The target is an LptE family protein from Thermosulfurimonas.

Target sequence (residues cited without a prefix): MSRESSSILWWAKALALLLVVSSCGYHLRGRPPGFSSEWKSLYVEIFRNRTSETRAGVLLTEALRERFARSGFLKLASSPKEADLVLSGEVVRLWIGGVSYNRYTETLERRLSVELRAELRAPHGKILWRNTHLTRYETYPVEGTSEVIDPGREIALRKLAEDLADIIYHQITASF

Starting antibody Fv (heavy chain H: and light chain L:, each numbered sequentially): VH: EVKLQESGGGLVQPGGSLKLSCATSGFTDDDYYLYWVRQTPEKRLEWVAYIYGKSGTTYYPDTVKGRFTISRDNAKNTLYLQMSRLKSEDTAMYYCARDVFLKGIEYWGQGTTVTVSS VL: DIVLTQSPSSLSASLGDTITITCHASQNVSVSLSWYQQKPGNIPKLLIYKASTLHTGVPSRFSGSGSGTGFTLTISSLQPEDIATYYCQQDNGVPFTFGGGTKLEIK

Predicted complex (target, then binder):
């Protein structure tokens, strides 16, 4: 009887050790291959907004800063002078359209679409990565019966900013 | 080098139409914005249209939306502003201008004068 | 529409002075503000973009600062060729708008 209780505790300790070992590998990844070791800091400029949605540039910038802050190999700088790399861009176009309807021709879903341009520069202005025509969209349901109130738009805009930030991050890191 | 030259200005009656042209040269790619900016007799600067060279996306302020159309003919290297239903408040010097990616309006033409008067 | 209010509307200063021109935006424009110089009889010329970035070929005595709603153009060691009207311009959303201008004269 005591031997069975000791065996259970031993297996619980072994399982706990396996869980700890498994989680350690999660943090061993460094910078992407070909990403110069001298590039340690990144400044994300506030993206210029060319659209009528006043928050588009700021929301995308915040999403980019969050995404790159989670990289583990770059630190965000507070100014371009303090950074090894500068990520810059603009929101070129933002538009919304209906994409599904009920039998009364009332809109059931909308698509929020964004086109942007971005570039990553090294010191002295060398372009390391550029995308001049990145377009993505987010589809969202129309809530309620009013066309004036569009609460799904705010959620969709934030989600789209996060998706675009992730795409930019992966395009940049894959180019090295 | 980038060069911009406007033409087609003149005197027109209210309700009339006019098409401005801007000869463009020195562009090395389609990664640019082209503008029409006007300066009123009171020296106020007003943006009136832009077109993005890559996608052809256009925007207008409400003051001219539906009356003005910006377009570009890449084969002729020419930017246009088609103006219709002109009003006295459209009287201005009209500049063709170019924005470079991530900069302000770096290149300006010499302007062409439009006068809307009876 | 985002209204840009420049102050002062006109300014008289002596050669060698340091002067400041302010631009207030009615809404947050982040750093999406540019400054233009228009000398008498001439076309506008870009001085500063992104609030504080000096355009190529512009003398270092020009500087810009600010973000959000408050912006400043500073001209140090004022020169005779600085006689001009100065305009701020925002491009943080359509419609893009200009300030009313600041006319600088040198005594």
């Amino acid at each position: 009887m005591s031997r069975e209780s000791s065996s259970i505790l031993w297996w619980a300790k072994a399982l706990a050790l396996l869980l700890v070992v498994s989680s350690c590998g999660y943090h061993l990844r460094g910078r992407p291959p070909g990403f110069s070791s001298e590039w340690k800091s990144l400044y994300v400029e506030i993206f210029r907004n060319r659209t009528s949605e006043t928050r588009a540039g700021v929301l995308l910038t915040e999403a980019l800063r969050e995404r790159f802050a989670r990289s583990g190999f770059l630190k965000l700088a507070s100014s371009p002078k303090e950074a090894d790399l500068v990520l810059s861009g603009e929101v070129v176009r933002l538009w919304i359209g209906g994409v599904s309807y009920n039998r009364y021709t009332e809109t059931l879903e909308r698509r929020l679409s964004v086109e942007l341009r971005a570039e990553l520069r090294a010191p002295h202005g060398k372009i390391l990565w550029r995308n001049t025509h990145l377009t993505r969209y987010e589809t969202y349901p129309v809530e309620g019966t009013s066309e004036v109130i569009d609460p799904g738009r705010e959620i969709a805009l934030r989600k789209l900013a996060e998706d675009l930030a992730d795409i930019i991050y992966h395009q940049i890191t894959a180019s090295f | 080098e980038v060069k911009l030259q406007e033409s087609g200005g003149g005197l027109v009656q209210p309700g009339g139409s006019l098409k401005l042209s801007c000869a463009t040269s020195g562009f090395t790619d389609d990664d640019y914005y082209l503008y029409w900016v006007r300066q009123t007799p009171e020296k106020r600067l007003e943006w009136v249209a832009y077109i993005y060279g890559k996608s052809g996306t256009t925007y207008y302020p409400d003051t001219v939306k539906g009356r003005f159309t910006i377009s570009r003919d890449n084969a002729k290297n020419t930017l246009y502003l088609q103006m219709s239903r002109l009003k006295s408040e459209d009287t201005a010097m009209y500049y063709c201008a170019r924005d470079v990616f991530l900069k302000g309006i770096e290149y300006w033409g010499q302007g062409t004068t439009v006068t809307v008067s009876s | 529409d985002i209204v840009l209010t420049q102050s002062p509307s006109s300014l008289s200063a002596s050669l060698g002075d340091t002067i400041t021109i302010t631009c207030h935006a009615s809404q947050n424009v982040s750093v999406s503000l540019s400054w233009y110089q228009q000398k008498p009889g001439n076309i506008p010329k870009l001085l500063i973009y992104k609030a504080s970035t000096l355009h190529t070929g512009v003398p270092s005595r020009f500087s810009g600062s600010g973000s959000g709603t408050g912006f400043t153009l500073t001209i140090s060691s004022l020169q005779p060729e600085d006689i001009a009207t100065y305009y701020c311009q925002q491009d943080n959303g359509v419609p893009f708008t200009f300030g009313g201008g600041t006319k600088l004269e040198i005594k």

Every structure and binding outcome here is a computed prediction, with no experimental measurement behind it.

## Variant 1

H:Ser55 grazes the target, H:Phe101 packs against its Gly89, Glu90 and Arg117 through Glu119, and H:Leu102 covers Ser88 through Glu90 and Glu119. Does H:Ser55Thr + H:Phe101Tyr + H:Leu102Asp impair predicted binding?

Yes, severely, and the starting design remains the baseline. No reliable pose emerges. Aspartate may be repelled by the target's glutamates, but no substitution is tested alone.

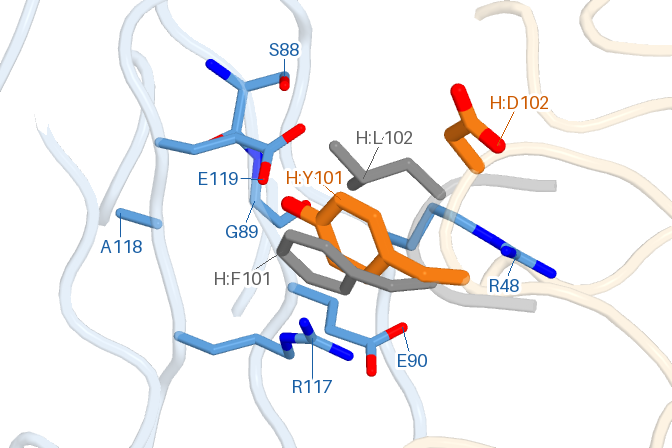
H:Phe101Tyr + H:Leu102Asp, with old side chains gray, new ones orange, and target residues, including Glu90 and Glu119, blue. Only one of the repeated predictions is pictured each time, with dashes for its possible hydrogen bonds; only those that persist from model to model count as bonds in the text.

## Variant 2

H:Thr57 rests against target Arg93. Does the H:Thr57Asn variant gain or lose affinity?

Neither; predicted affinity is about the same, and the baseline stays. Asparagine keeps the Arg93 contact, suggesting that either small polar residue fits, although H:Asp31 loses its backbone hydrogen bond to Arg117.

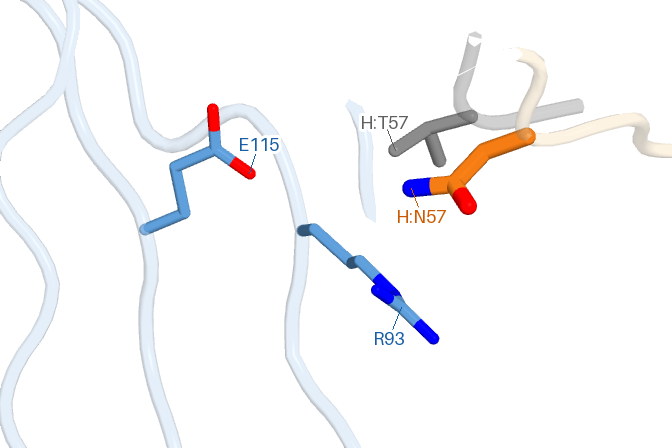
H:Thr57Asn beside target Arg93 and Glu115.

## Variant 3

L:Asn92 only brushes target Asn49 and Thr54. Is the L:Asn92Leu variant a weaker or stronger partner?

Stronger, the prediction says, and it becomes the baseline. Leucine packs against Ile46 and forms a backbone-to-backbone hydrogen bond with Asn49. Pairing two hydrophobic side chains probably steadies the loops against each other. Elsewhere, contacts form with target Glu45, Ser52 and Ser88, while H:Tyr33 releases Glu90 and H:Tyr52 releases Arg117.

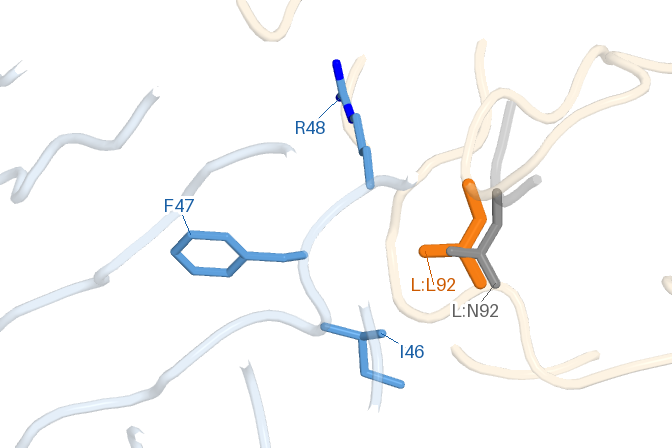
L:Asn92Leu beside target Ile46, Phe47 and Arg48.

## Variant 4

L:Ser30 also lies against target Ile46. Does L:Ser30Leu retain, exceed or fall short of the baseline's binding?

It is predicted to fall far short and is dropped. The complex cannot be modelled with confidence; perhaps the space beside Ile46 is too tight for another leucine.

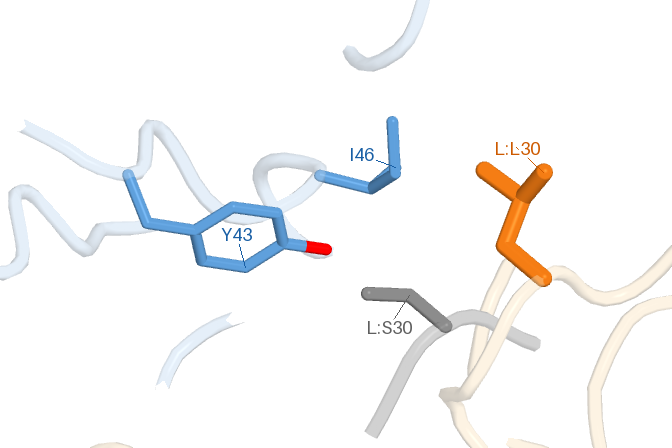
L:Ser30Leu near target Tyr43 and Ile46.

## Variant 5

H:Leu102 contacts target Arg48, Ser88, Gly89 and Glu119, L:Ser32 hydrogen-bonds to Arg48, and L:Leu92 meets Ile46 and Asn49. Does H:Leu102Glu + L:Ser32Gln + L:Leu92Trp affect binding?

It seems to: predicted binding weakens sharply, so the baseline holds. With no dependable pose, charge repulsion near Glu119 and crowding by the larger light-chain residues are only possible explanations.

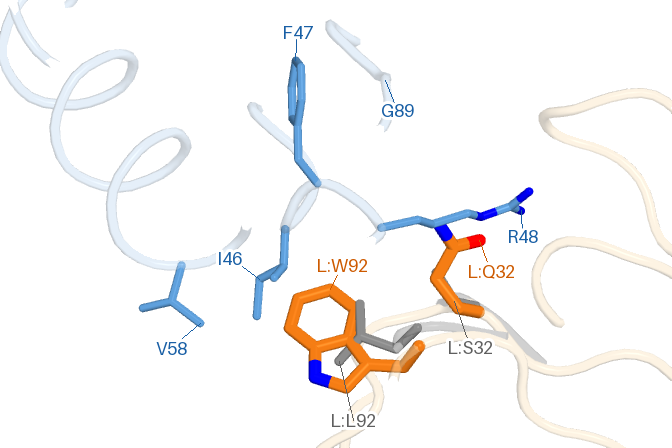
L:Ser32Gln + L:Leu92Trp near target Ile46, Phe47 and Arg48.

## Variant 6

H:Phe101 and H:Leu102 cover the target's strands around Glu119, while L:Lys50 makes a salt bridge with Glu45 and a hydrogen bond with Ser88. Does H:Phe101Ala + H:Leu102Asp + L:Lys50Arg impair binding?

Yes, predicted binding is greatly impaired, and the variant is discarded. Its placement is uncertain. Removing two neighbouring hydrophobic side chains plausibly costs much of CDR-H3's packing, though the arginine could also contribute.

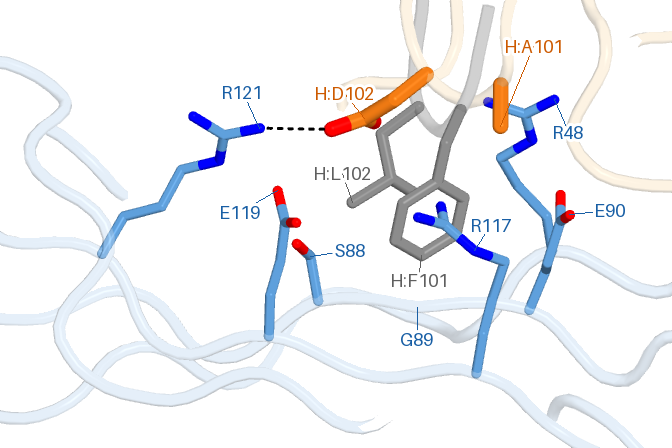
H:Phe101Ala + H:Leu102Asp near target Glu90, Arg117 and Glu119.

## Variant 7

H:Tyr50 hydrogen-bonds to the backbone of target Arg50, L:Val31 touches Glu45, and L:Ser32 bonds to Arg48. Does the H:Tyr50Arg + L:Val31Thr + L:Ser32Gly variant gain or lose affinity?

It loses much predicted affinity and is not kept. Arginine preserves the backbone bond but puts positive charge beside Arg50. Threonine hydrogen-bonds to Glu45, glycine scarcely reaches Arg48, and L:Lys50 gives up its bonds to Glu45 and Ser88, ending near Arg121. Repulsion and lost bonds probably both matter.

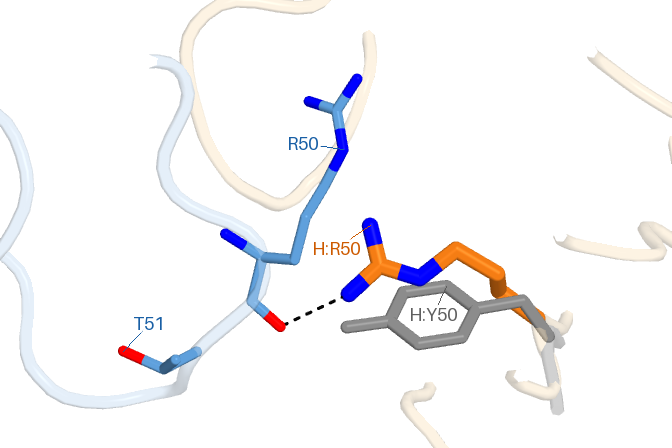
H:Tyr50Arg beside target Arg50 and Thr51.

## Variant 8

H:Tyr32 grazes target Arg117, H:Phe101 covers Glu90 and Arg117 through Glu119, and L:Ser30 touches Ile46. Is the H:Tyr32Ile + H:Phe101Leu + L:Ser30Ala variant a weaker or stronger partner?

Much weaker by prediction, leaving the baseline in place. No trustworthy pose is found. Leucine may be a poor replacement for the flat ring, but its effect cannot be separated from the others.

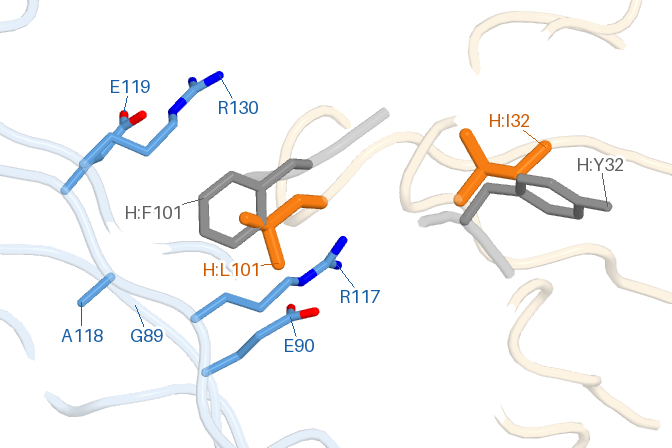
H:Tyr32Ile + H:Phe101Leu near target Glu90, Arg117 and Glu119.

## Variant 9

L:Leu92 packs against target Ile46 and shares a backbone hydrogen bond with Asn49. Does L:Leu92Phe retain, exceed or fall short of the baseline's binding?

It falls short in the prediction, so leucine stays. Phenylalanine keeps both interactions and the heavy chain gains some, so the contacts do not explain the loss.

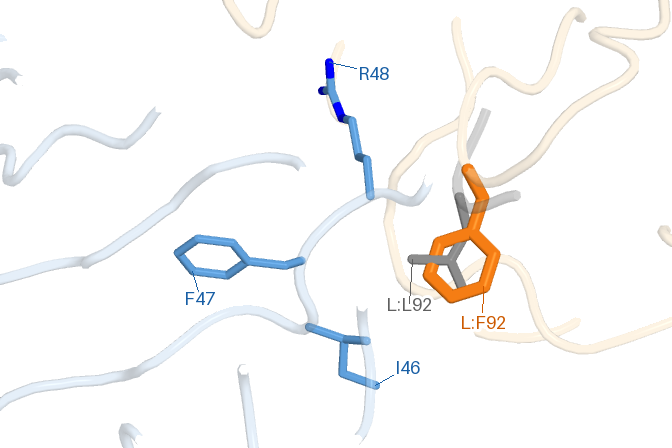
L:Leu92Phe beside target Ile46, Phe47 and Arg48.

## Variant 10

H:Tyr33 leans on target Arg50 and hydrogen-bonds to the Val92 backbone. Does H:Tyr33Trp affect binding?

It doesn't appear to: predicted binding is similar, and tyrosine stays. Tryptophan packs against Arg50 and Val92 and hydrogen-bonds to Glu90, suggesting that either aromatic hydrogen-bond donor serves.

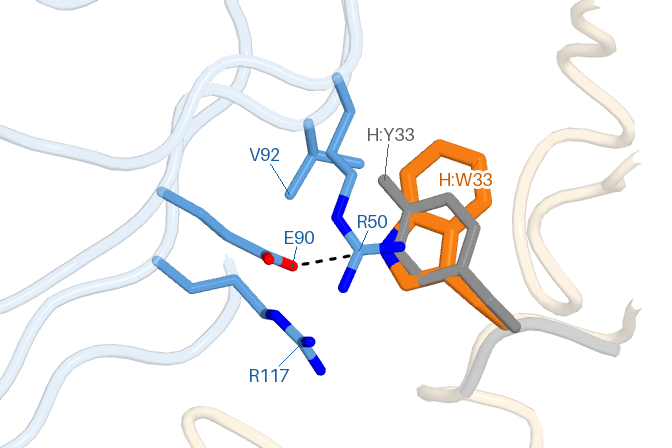
H:Tyr33Trp among target Arg50, Glu90, Val92 and Arg117.

## Variant 11

H:Tyr50 bonds to the target's Arg50 backbone, H:Leu102 contacts Arg48, Ser88, Gly89 and Glu119, and L:Ser32 bonds to Arg48. Does H:Tyr50Asp + H:Leu102Asn + L:Ser32Tyr impair binding?

Yes, modelled binding is impaired, and the baseline stands. Yet aspartate forms a salt bridge with Arg50, asparagine hydrogen-bonds to Ser88 and Glu119, and tyrosine bonds to the Ile46 backbone while packing against Ile46 and Arg48. These bonds may not repay the lost leucine packing and the cost of stripping water from polar groups.

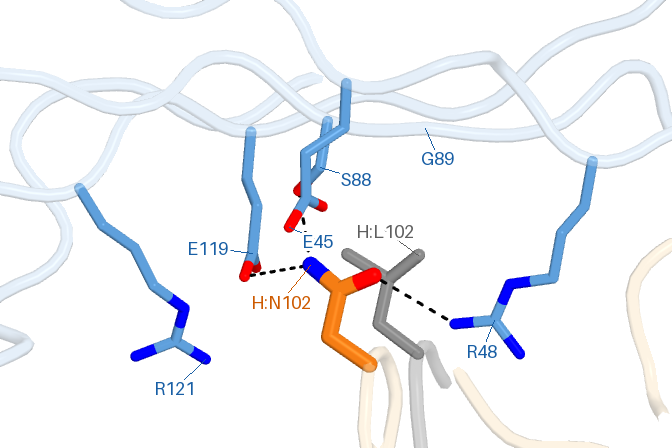
H:Leu102Asn near target Arg48, Ser88 and Glu119.

## Variant 12

H:Tyr33 and H:Tyr50 both engage target Arg50, the former also bonding to Val92, and L:Ser30 touches Ile46. Does the H:Tyr33Met + H:Tyr50Asn + L:Ser30Arg variant gain or lose affinity?

Computed affinity drops steeply, and nothing is carried forward. No pose is convincing. Losing two rings near Arg50, adding bulk beside Ile46, or both could be responsible.

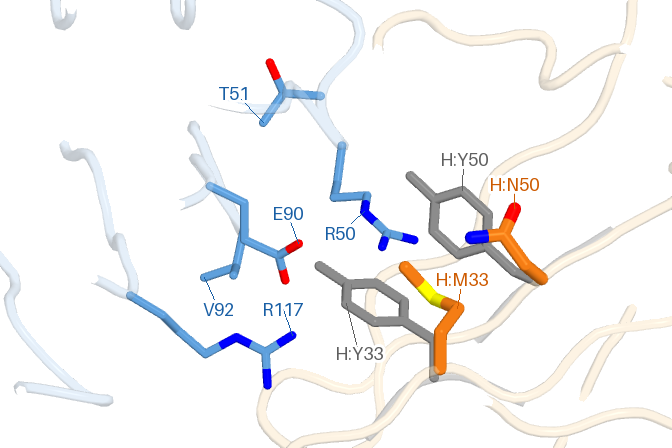
H:Tyr33Met + H:Tyr50Asn near target Arg50, Glu90 and Val92.

## Variant 13

H:Tyr33 contacts target Arg50 and Val92, H:Lys54 bonds to the Thr132 backbone, and H:Leu102 spans Arg48 and the neighbouring strands. Is the H:Tyr33Trp + H:Lys54Pro + H:Leu102Phe variant a weaker or stronger partner?

Far weaker, as modelled, so it is set aside. Tryptophan still meets Arg50 and Val92, but proline makes no lasting contact. The new phenylalanine lacks the Arg48 contact and spreads across Arg117 through Glu119, while H:Phe101 loses Ala118 and Glu119. Since tryptophan alone is tolerated, competing rings or the proline are likelier causes.

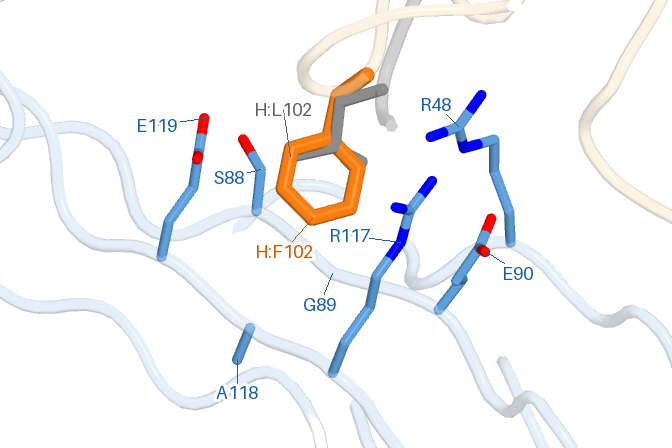
H:Leu102Phe near target Ser88, Gly89, Ala118 and Glu119.

## Variant 14

H:Phe101 lies across target Glu90, Arg117, Ala118 and Glu119. Does H:Phe101Ile retain, exceed or fall short of the baseline's binding?

Its predicted binding falls far short, and phenylalanine stays. No reliable complex results. Hydrophobicity alone seems insufficient: a flat ring probably covers these strands in a way that branched isoleucine cannot.

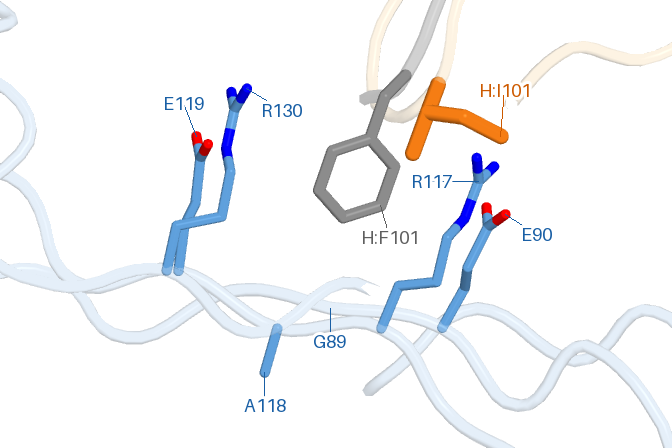
H:Phe101Ile beside target Glu90, Arg117, Ala118 and Glu119.

## Variant 15

H:Tyr52 packs against target Val92, while H:Thr57 and L:Gly93 only skim Arg93 and Asn49, respectively. Does H:Tyr52Phe + H:Thr57Asn + L:Gly93Ser affect binding?

It seems to: predicted binding improves, and all three enter the baseline. Phenylalanine reaches Arg117 as well as Val92, asparagine settles against Arg93, and serine still only skims Asn49. Closer CDR-H2 packing may explain the gain. H:Thr57Asn alone is neutral in the starting design, and no single substitution can be credited.

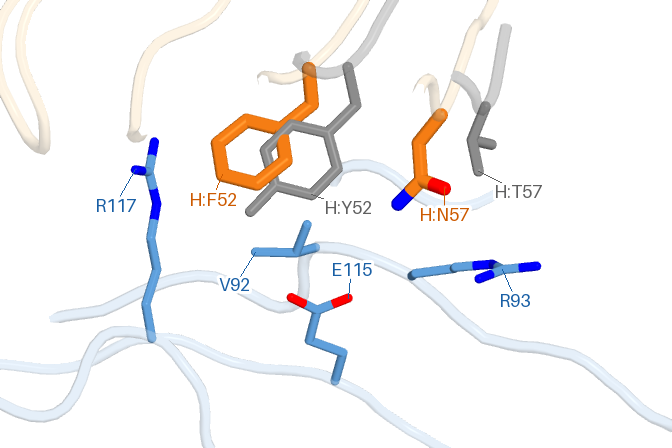
H:Tyr52Phe + H:Thr57Asn near target Val92, Arg93 and Arg117.

## Variant 16

H:Lys54 now has no persistent target contact. Does H:Lys54Arg impair binding?

No; predicted binding is about unchanged, and the baseline keeps lysine. Arginine forms a salt bridge with target Glu115 and hydrogen-bonds to His133 and the Thr132 backbone. The cost of immobilizing a flexible, hydrated side chain may cancel these gains.

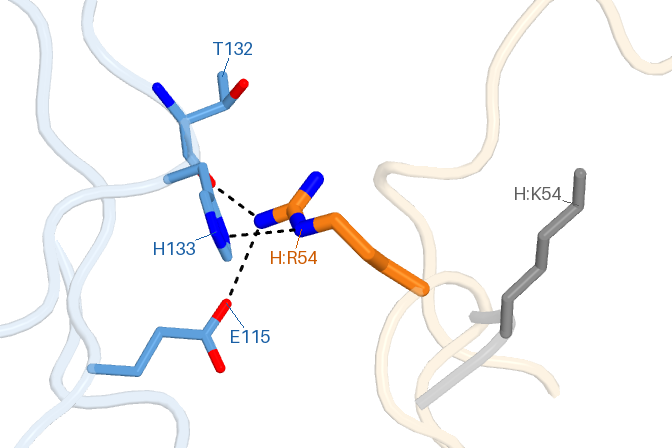
H:Lys54Arg beside target Glu115, Thr132 and His133.

## What the target wants

The best design is L:Asn92Leu + H:Tyr52Phe + H:Thr57Asn + L:Gly93Ser. It is predicted to bind far better than the starting antibody, with moderate confidence in its interface.

Its sequence: VH: EVKLQESGGGLVQPGGSLKLSCATSGFTDDDYYLYWVRQTPEKRLEWVAYIFGKSGNTYYPDTVKGRFTISRDNAKNTLYLQMSRLKSEDTAMYYCARDVFLKGIEYWGQGTTVTVSS VL: DIVLTQSPSSLSASLGDTITITCHASQNVSVSLSWYQQKPGNIPKLLIYKASTLHTGVPSRFSGSGSGTGFTLTISSLQPEDIATYYCQQDLSVPFTFGGGTKLEIK

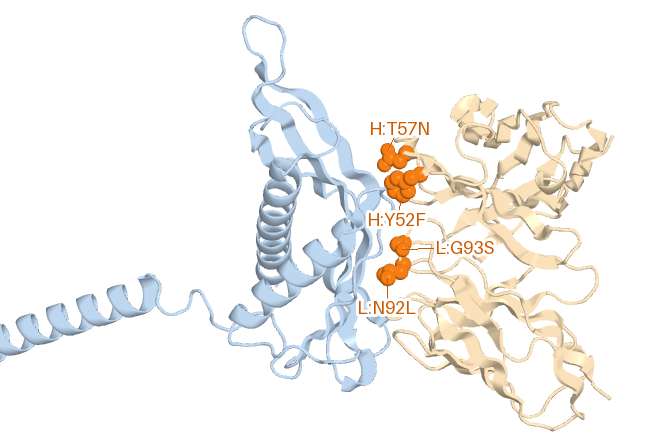
The whole final complex, with the target pale blue, the binder pale orange and substituted side chains as orange spheres.

On the target's strands, the predictions favor hydrophobic packing: the flat ring of H:Phe101 across Glu90 and Arg117 through Glu119, H:Leu102 beside it, and possibly H:Phe52 against Val92 and Arg117. At target Ile46, they favor L:Leu92 over asparagine or phenylalanine, with small L:Ser30 nearby.

Along that same loop, the modelled interface pairs opposite charges: L:Asp91 with target Arg48 and Arg50, and L:Lys50 with Glu45. Aromatic H:Tyr33, H:Tyr50 and L:Phe96 surround Arg50, and tryptophan is tolerated in place of H:Tyr33.

The predictions argue against replacing H:Phe101 with isoleucine or L:Ser30 with leucine. Less certainly, since they appear only in combinations, they disfavor polar or aromatic replacements for H:Leu102 and positive charge facing target Arg50. Extra hydrogen bonds and salt bridges do not by themselves ensure better predicted binding.